# Nanobody substitutions against a PCRF domain-containing protein

Target, a PCRF domain-containing protein from Chloroflexota (possibly one domain of it): MSSDDMLDQVQHYRSIVATYEQLRQEINKLLMKYGGGTENMPAEDLQRYRKLAHERDEIASEMRWLEQQLLDDDNEV

Starting nanobody (VHH): EVQLVESGGGVVQPGGSLRLSCAASGSILSDFLMAWYRQAPGKQRELVALILAKGRTDSADSVKGRFTISRVNAKDTVYLQMNSLRPEDTALYYCYMFNFGTLLFSDYWGQGTLVTVSS

Computed backbone of the complex, before any changes:
């Protein structure tokens, strides 16, 4: 891996961690508006919750992938 | 809950050398990186060099070949050996630690050590 790739990957990782934390906060705010769960959510907010949860899970997967690239130098390429 | 203590900054002539140290203490996780950033007057803070927990290193093109980051084996102390110093290397140098693998935002900064390169 070139030296530019590693510095770039670290900077990218730090930025998506911030996005992950923002999504977590928005999801939590939505849940607390309806008592901590989804059973009392109107259909519009339930759809928004599902979209946010999907985006959070996508970012979490990207975070795990970047962690593997940066921490596991025994991986075959 | 992690503390970073820097040392080794000072005044040096162009072409000279300095060695910065950063000691990390506290609740340190096994999957982390340590790094040096610097900030010159009027400039944005920039990543200068990094070292991963397993020892891989990298440095910015502007310092490549002149600066070397290293770590004492099994210790949470990193060094930045700075050779062939130039006036444009004058900056506050910050030690930095970032934890991976927790999905929790967890980073730490030292207070900075000043490096002045002047004739």
């Amino acid at each position: 891996m070139s030296s530019d790739d590693m510095l770039d990957q670290v900077q990218h990782y730090r930025s998506i961690v911030a996005t992950y934390e923002q999504l977590r906060q928005e999801i939590n705010k939505l849940l607390m508006k309806y008592g901590g769960g989804t059973e009392n959510m109107p259909a519009e907010d339930l759809q928004r919750y599902r979209k946010l949860a999907h985006e959070r899970d996508e970012i979490a997967s990207e975070m795990r992938w970047l962690e593997q690239q940066l921490l596991d130098d025994d991986n075959e390429v | 809950e992690v503390q970073l203590v820097e040392s080794g900054g000072g005044v040096v002539q162009p072409g000279g050398s300095l060695r910065l140290s950063c000691a990390a203490s506290g609740s340190i996780l096994s999957d982390f990186l340590m790094a040096w950033y610097r900030q010159a007057p009027g400039k944005q803070r920039e990543l200068v060099a990094l070292i991963l927990a397993k020892g891989r290193t990298d440095s910015a093109d502007s310092v490549k070949g002149r600066f070397t980051i290293s770590r004492v084996n099994a210790k949470d102390t990193v060094y930045l050996q700075m050779n062939s110093l130039r006036p444009e290397d004058t900056a506050l140098y910050y030690c930095y630690m970032f934890n991976f693998g927790t999905l929790l935002f967890s980073d730490y900064w030292g207070q900075g050590t000043l490096v002045t390169v002047s004739s």

The site was mostly helical. Target M6, L7, V10, Y13, V17, L70 and L71 offered hydrophobic surface, with polar Q11, R14 and E67 among them and the acidic loop residues D72 and D73 at one edge. Numbering is sequential along each chain and follows no antibody scheme.

All structures were modelled, and every binding outcome is a prediction drawn from them, with nothing measured. Each design was built on the running best and compared with it.

## Design 1

The substitution was F to A at position 100, in CDR3, where the ring had packed against target Y13, E67, L70 and L71. The result was a predicted loss, and no reliable pose emerged. A methyl group probably could not fill the space between those residues.

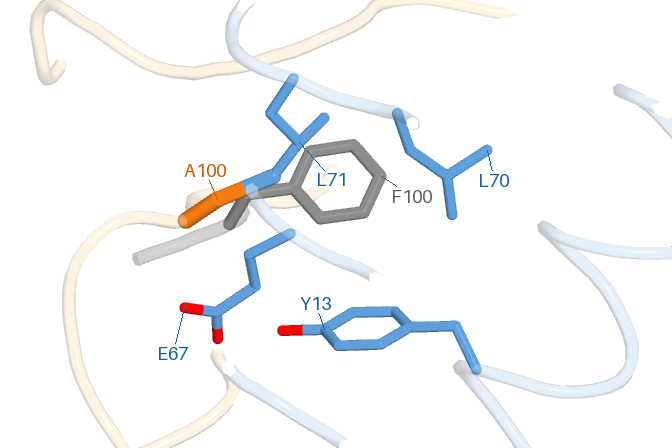
F to A at position 100 near target Y13, E67, L70 and L71, with the old side chain gray, the new one orange and target residues blue. The close-ups each come from a single predicted structure, whose polar contacts are dashed; only those that persist from model to model count as bonds in the text.

## Design 2

G to Y at position 101 replaced a CDR3 glycine that had only grazed target Y13 and E67. Predicted affinity was essentially unchanged, and the substitution was dropped. The tyrosine found no lasting partner, although binder K54 gained a backbone hydrogen bond to target N75.

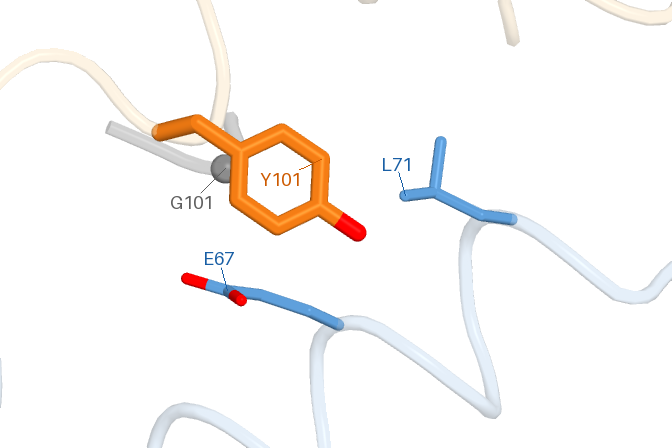
G to Y at position 101, with target E67 and L71.

## Design 3

In CDR3, F to L at position 98 replaced a ring resting on target Y13. Predicted affinity increased, making this the running best. Leucine kept that contact, and binder L47 gained packing on target V10. The smaller side chain may have let the surfaces settle together.

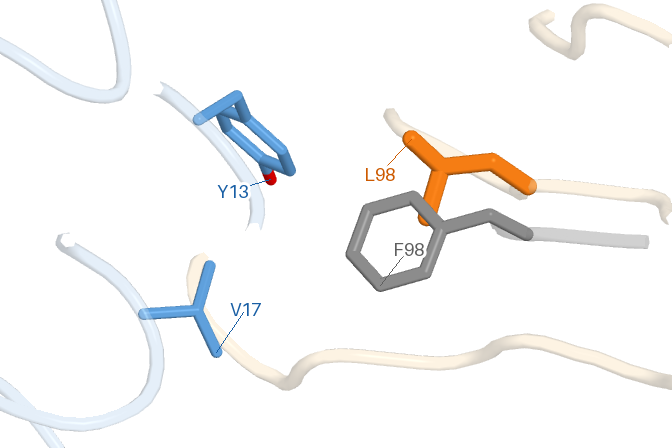
F to L at position 98, with target Y13 and V17.

## Design 4

This design combined D to R at position 31 (CDR1) and L to N at position 52 (CDR2). The aspartate had packed on target L71, and the leucine on target M6, L70 and D73. The pair gave a predicted gain and was carried forward.

In a shifted pose, binder R31 still met target L71 and formed salt bridges with E67 and D73. Binder N52 hydrogen-bonded to target D72 and the L70 backbone, while binder K54 and R56 reached the target backbone at D72 and Q69. Some CDR3 packing was lost. A positive charge and an amide plausibly suited this acidic edge, but neither was tested alone.

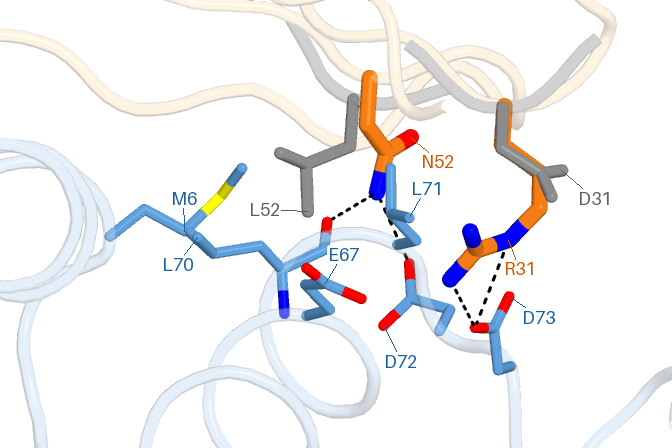
L to N at position 52 and D to R at position 31, with target M6, E67, L70, L71, D72 and D73.

## Design 5

L to Y at position 33 changed a CDR1 residue lying against target L70. A large predicted loss followed, with no dependable pose. The rigid, hydroxyl-bearing ring may have been too bulky for the space leucine occupied.

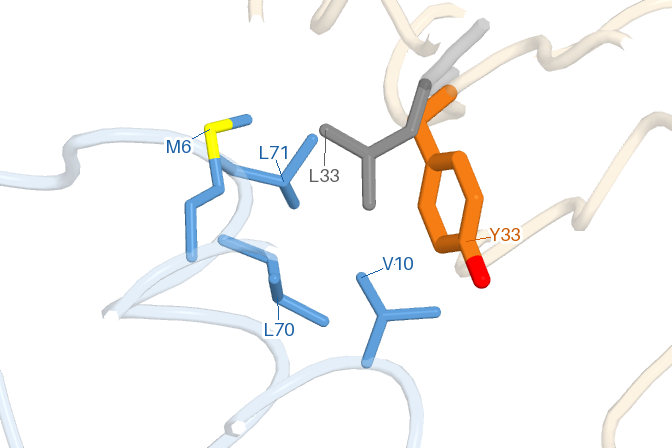
L to Y at position 33, with target M6, V10, L70 and L71.

## Design 6

L to F at position 33 was paired with D to E at position 58 (CDR2). The leucine had touched target L70. The aspartate had packed on target M6 and L7 and hydrogen-bonded to the M6 backbone, close to the like charge of D5.

Predicted affinity decreased sharply, and the complex could not be placed with confidence. Crowding by a ring at position 33 would fit design 5 too, though the longer acid may have contributed.

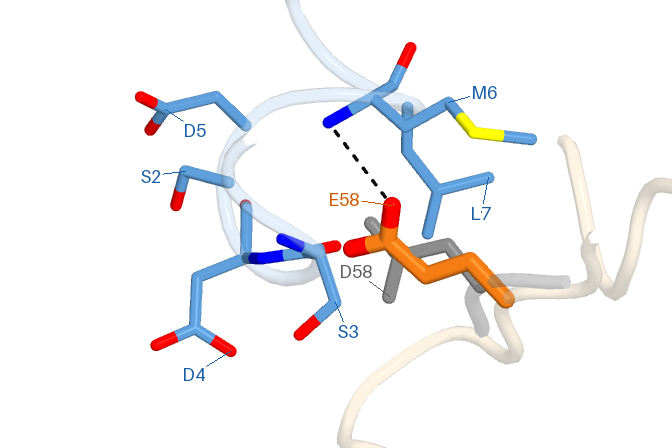
D to E at position 58, with target D4, D5, M6 and L7.

## Design 7

L to G at position 104 removed a CDR3 side chain that had packed on target Y20. Predicted affinity held about level, so the running best stayed. The glycine backbone hydrogen-bonded to target Y13 and E67, perhaps offsetting the lost packing.

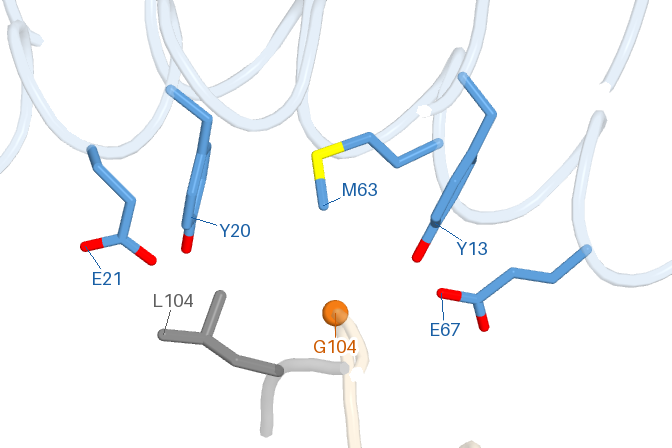
L to G at position 104, with target Y13, Y20 and E67.

## Design 8

The substitutions were F to H at position 32, K to H at position 54 and Y to E at position 96. Binder F32 had brushed target L71. Binder K54 had packed on target D72, bonded to its backbone and formed a salt bridge with E76. Binder Y96 had packed on and hydrogen-bonded to target R14.

The combination brought a predicted loss. Binder E96 made a salt bridge with target R14, but neither histidine made a firm contact. The pose moved, and binder R31 lost its salt bridges and packing. Weaker contact with the acidic edge probably outweighed the new interactions.

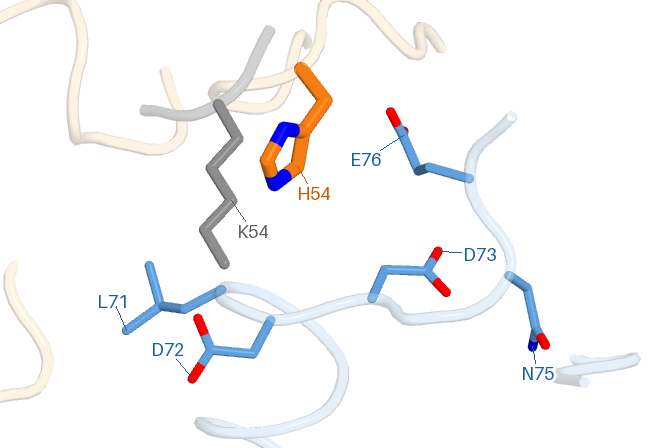
K to H at position 54, with target L71, D72, D73 and E76.

## Design 9

F to Y at position 105 added a hydroxyl to a CDR3 ring packed against target Y13 and V17. There was no clear predicted gain or loss, and it was not kept. Tyrosine retained only the V17 contact, and its hydroxyl found no partner.

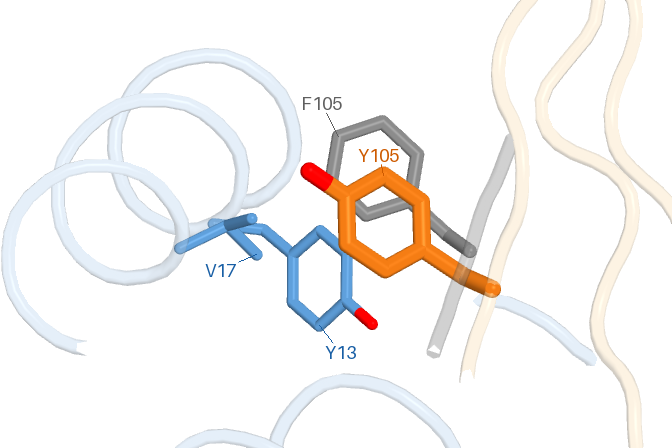
F to Y at position 105, with target Y13 and V17.

## Design 10

F to N at position 32 and T to P at position 102 accompanied F to Y at position 105. Binder F32 had skimmed target L71, T102 had no stable contact, and F105 had lain on target Y13 and V17. Predicted affinity hardly moved, and the running best remained. The new residues made much the same contacts as the old.

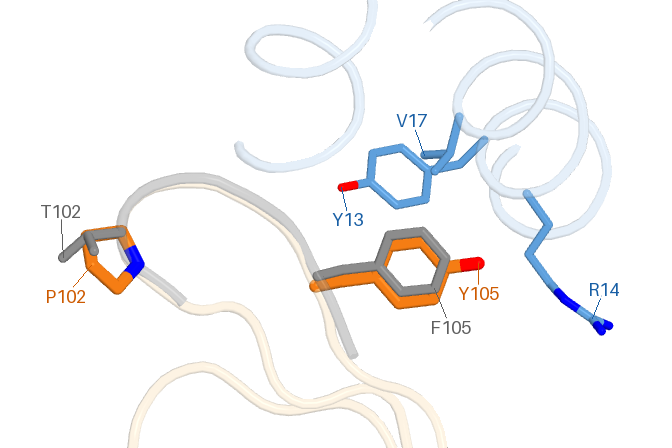
F to Y at position 105 and T to P at position 102, with target Y13, R14 and V17.

## Design 11

This design joined F to N at position 32, L to G at position 104 and F to Y at position 105. The old residues had, respectively, grazed target L71, packed on Y20, and packed on Y13 and V17. Together they yielded a predicted gain and became the running best.

Binder N32 stayed marginal, the G104 backbone bonded to target E67, and Y105 extended its packing to target R14. Binder L47 and Y96 each lost a packing contact. The substitutions at 104 and 105 had each been neutral alone, so glycine's flexibility may have helped the neighbouring ring to settle.

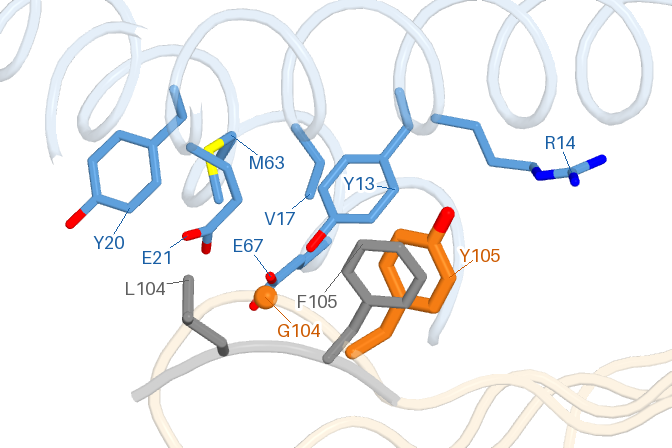
F to Y at position 105 and L to G at position 104, with target Y13, R14, V17, Y20 and E67.

## Design 12

The substitutions were L to I at position 29, G to I at position 101 and T to P at position 102. Only the threonine had reached the target, brushing E67. Predicted affinity increased, and all three were retained.

The new side chains made little or no contact, but binder L98 now packed on target R14, and F100 regained target L70. A stiffer CDR3 might be responsible, though the contacts did not establish a cause.

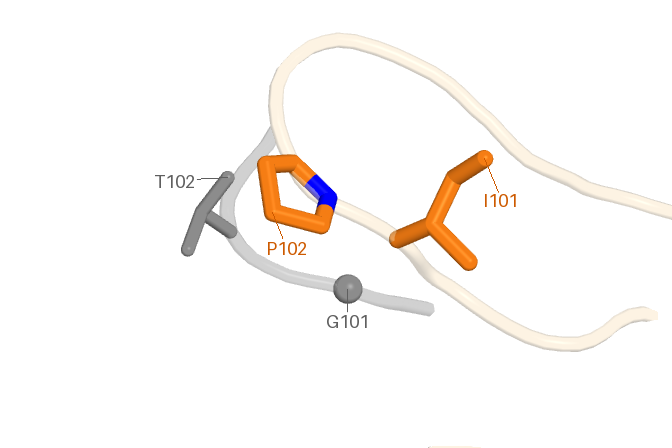
G to I at position 101 and T to P at position 102, with no target residue near enough to draw.

## Design 13

D to E at position 58 and S to I at position 59 came with Y to F at position 105. The aspartate had packed on target M6 and L7 and bonded to the M6 backbone, the serine had grazed L7, and the tyrosine had covered Y13, R14 and V17.

Predicted affinity decreased. Those contacts survived, and binder E58 also pressed against target D5. Charge repulsion there was a possible cause, though it was not isolated.

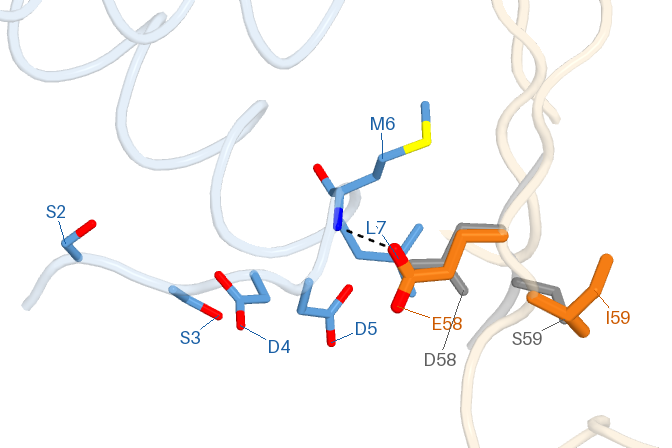
D to E at position 58 and S to I at position 59, with target D5, M6 and L7.

## Design 14

This design made L to E at position 50, Y to D at position 105 and D to G at position 107. The leucine had packed on target M6, L7 and V10, the tyrosine had packed on Y13, R14 and V17, and the aspartate had formed a salt bridge with R14.

The predicted loss was large, and no trustworthy pose remained. Burying acids against hydrophobic surface is costly, and this, with the missing salt bridge, probably undermined the interface.

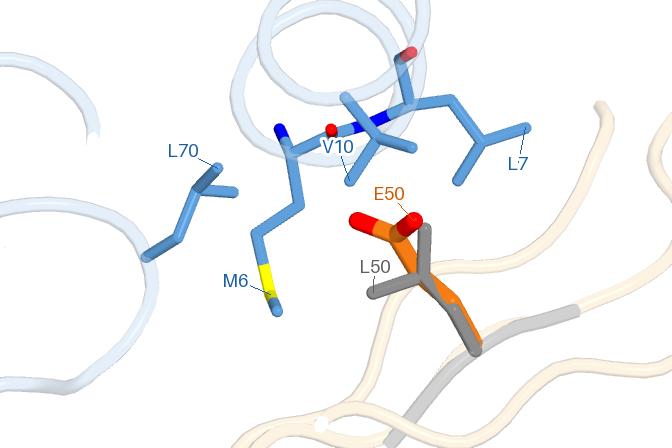
L to E at position 50, laid onto the earlier design's pose, with target M6, L7, V10 and L70.

## Design 15

T to S at position 57 (CDR2) was combined with Y to W at position 96 (CDR3). The threonine had lightly touched target M6, and the tyrosine had hydrogen-bonded to target R14. A predicted gain made this the running best.

Serine remained peripheral, while tryptophan packed on target V10 and R14. Binder Y105 picked up a hydrogen bond to target R14, and binder L98 lost its packing there. The broad indole, well suited to lying against arginine, was the likelier contributor, although it was not tested separately.

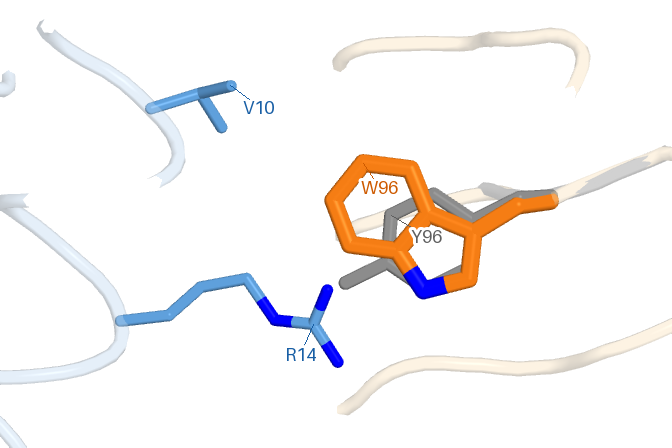
Y to W at position 96, with target V10 and R14.

## Design 16

The substitutions were I to L at position 51, D to N at position 58 and Y to D at position 105. The isoleucine had grazed target M6, and the aspartate had packed on M6 and L7. The tyrosine had packed on target Y13, R14 and V17 and hydrogen-bonded to R14.

Predicted affinity decreased steeply. Positions 51 and 58 kept their contacts, but binder D105 reached only target Y13, and binder L103 left target Y20. Losing the ring seemed the most likely cause.

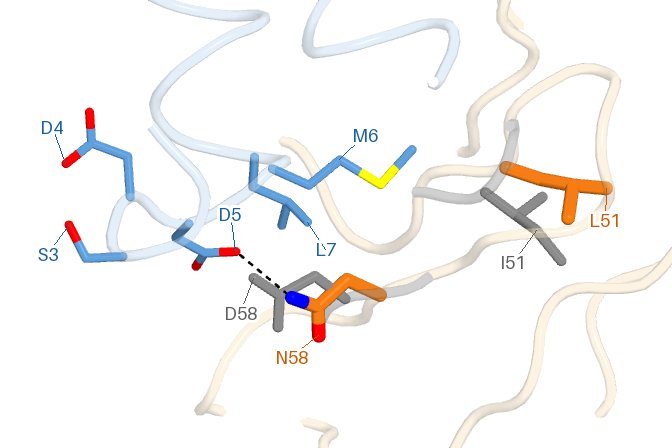
D to N at position 58 and I to L at position 51, with target D5, M6 and L7.

## Design 17

R to N at position 56 came with L to V at position 98 and F to L at position 100. The arginine had packed on target M6 and D72, with a salt bridge to D72 and a hydrogen bond to the Q69 backbone. The leucine had skimmed target V10, Y13 and R14, and the phenylalanine had packed on Y13, E67, L70 and L71.

The outcome was a large predicted loss. Binder N56 made only a hydrogen bond to target D72, V98 had no lasting contact, and L100 kept just target Y13 and L71. The smaller side chains probably left the interface underfilled.

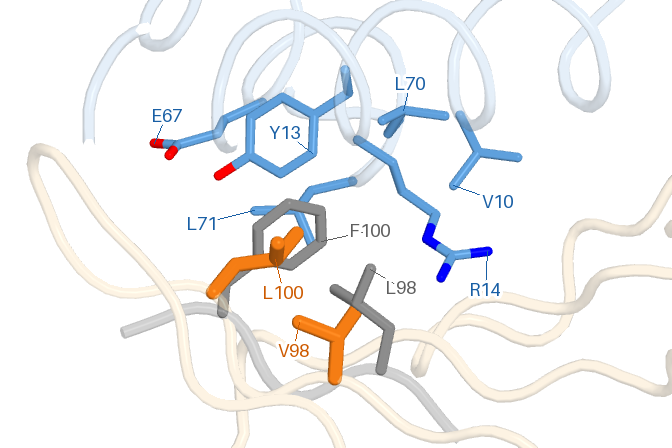
F to L at position 100 and L to V at position 98, with target V10, Y13, R14, E67, L70 and L71.

## Design 18

This design combined R to K at position 31, D to G at position 58 and F to I at position 100. The arginine had formed salt bridges with target E67 and D73 and packed on L71. The aspartate had rested on target M6 and L7, and the ring on Y13, E67, L70 and L71.

Predicted affinity showed a large decrease. Lysine made no stable contact, glycine only brushed the target, and isoleucine retained just target E67 and L71. Binder N52 and R56 also lost hydrogen bonds. Charge alone apparently could not reproduce the contacts of arginine's broad guanidinium group, but blame could not be apportioned.

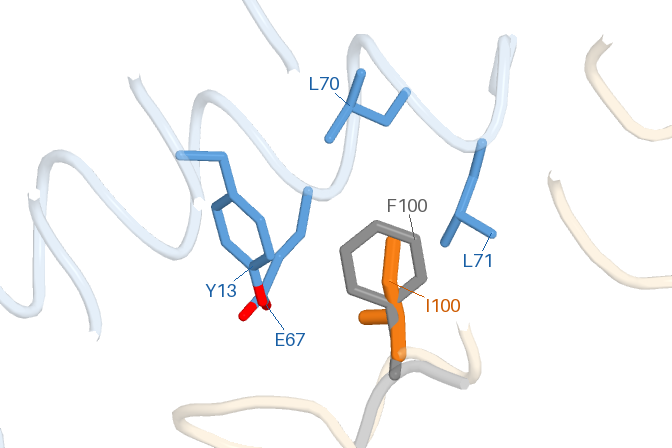
F to I at position 100, with target Y13, E67, L70 and L71.

## Design 19

L to I at position 50 and D to N at position 58 were made with F to R at position 100. The leucine had packed on target M6, L7 and V10, the aspartate on M6 and L7, and the phenylalanine on Y13, E67, L70 and L71.

A large predicted loss resulted, without a credible pose. Placing a charge in the largely hydrophobic space at position 100 was a plausible cause, though the other substitutions may have added to it.

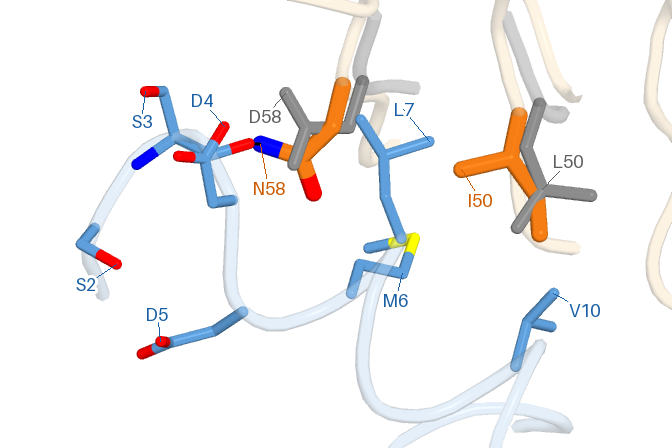
D to N at position 58 and L to I at position 50, with target M6, L7 and V10.

## What the predictions favor

The overall best was design 15, which carried the substitutions of designs 3, 4, 11 and 12 along with its own. It had a confidently modelled interface and a large predicted gain over the start.

Its sequence: EVQLVESGGGVVQPGGSLRLSCAASGSIISRNLMAWYRQAPGKQRELVALINAKGRSDSADSVKGRFTISRVNAKDTVYLQMNSLRPEDTALYYCWMLNFIPLGYSDYWGQGTLVTVSS

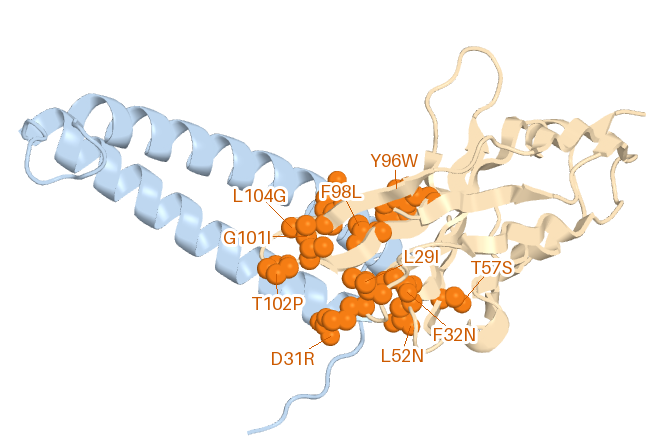
The whole final complex, with the target pale blue, the binder pale orange and side chains differing from the start as orange spheres.

The predictions favored closely fitted hydrophobic side chains at the centre: binder L33, L47 and L50 over target M6, L7, V10 and L70, and binder F100 against target Y13, E67, L70 and L71. Around target R14, they favored rings at binder positions 96 and 105, a hydrogen bond from Y37 and a salt bridge from D107. Leucine suited position 98, and glycine at 104 helped only in combination.

At the acidic edge formed by target E67, D72 and D73, the predictions favored cations and hydrogen-bond donors: binder R31, N52, K54 and R56.

The changes to avoid were rings at position 33, smaller or charged residues at 100, acids at 50 or 105, and weakened contacts with the acidic edge. Every replacement of binder D58 also came with a predicted loss. Much of this evidence came from combined substitutions, so the single changes at positions 33, 98 and 100 offered the firmest guidance.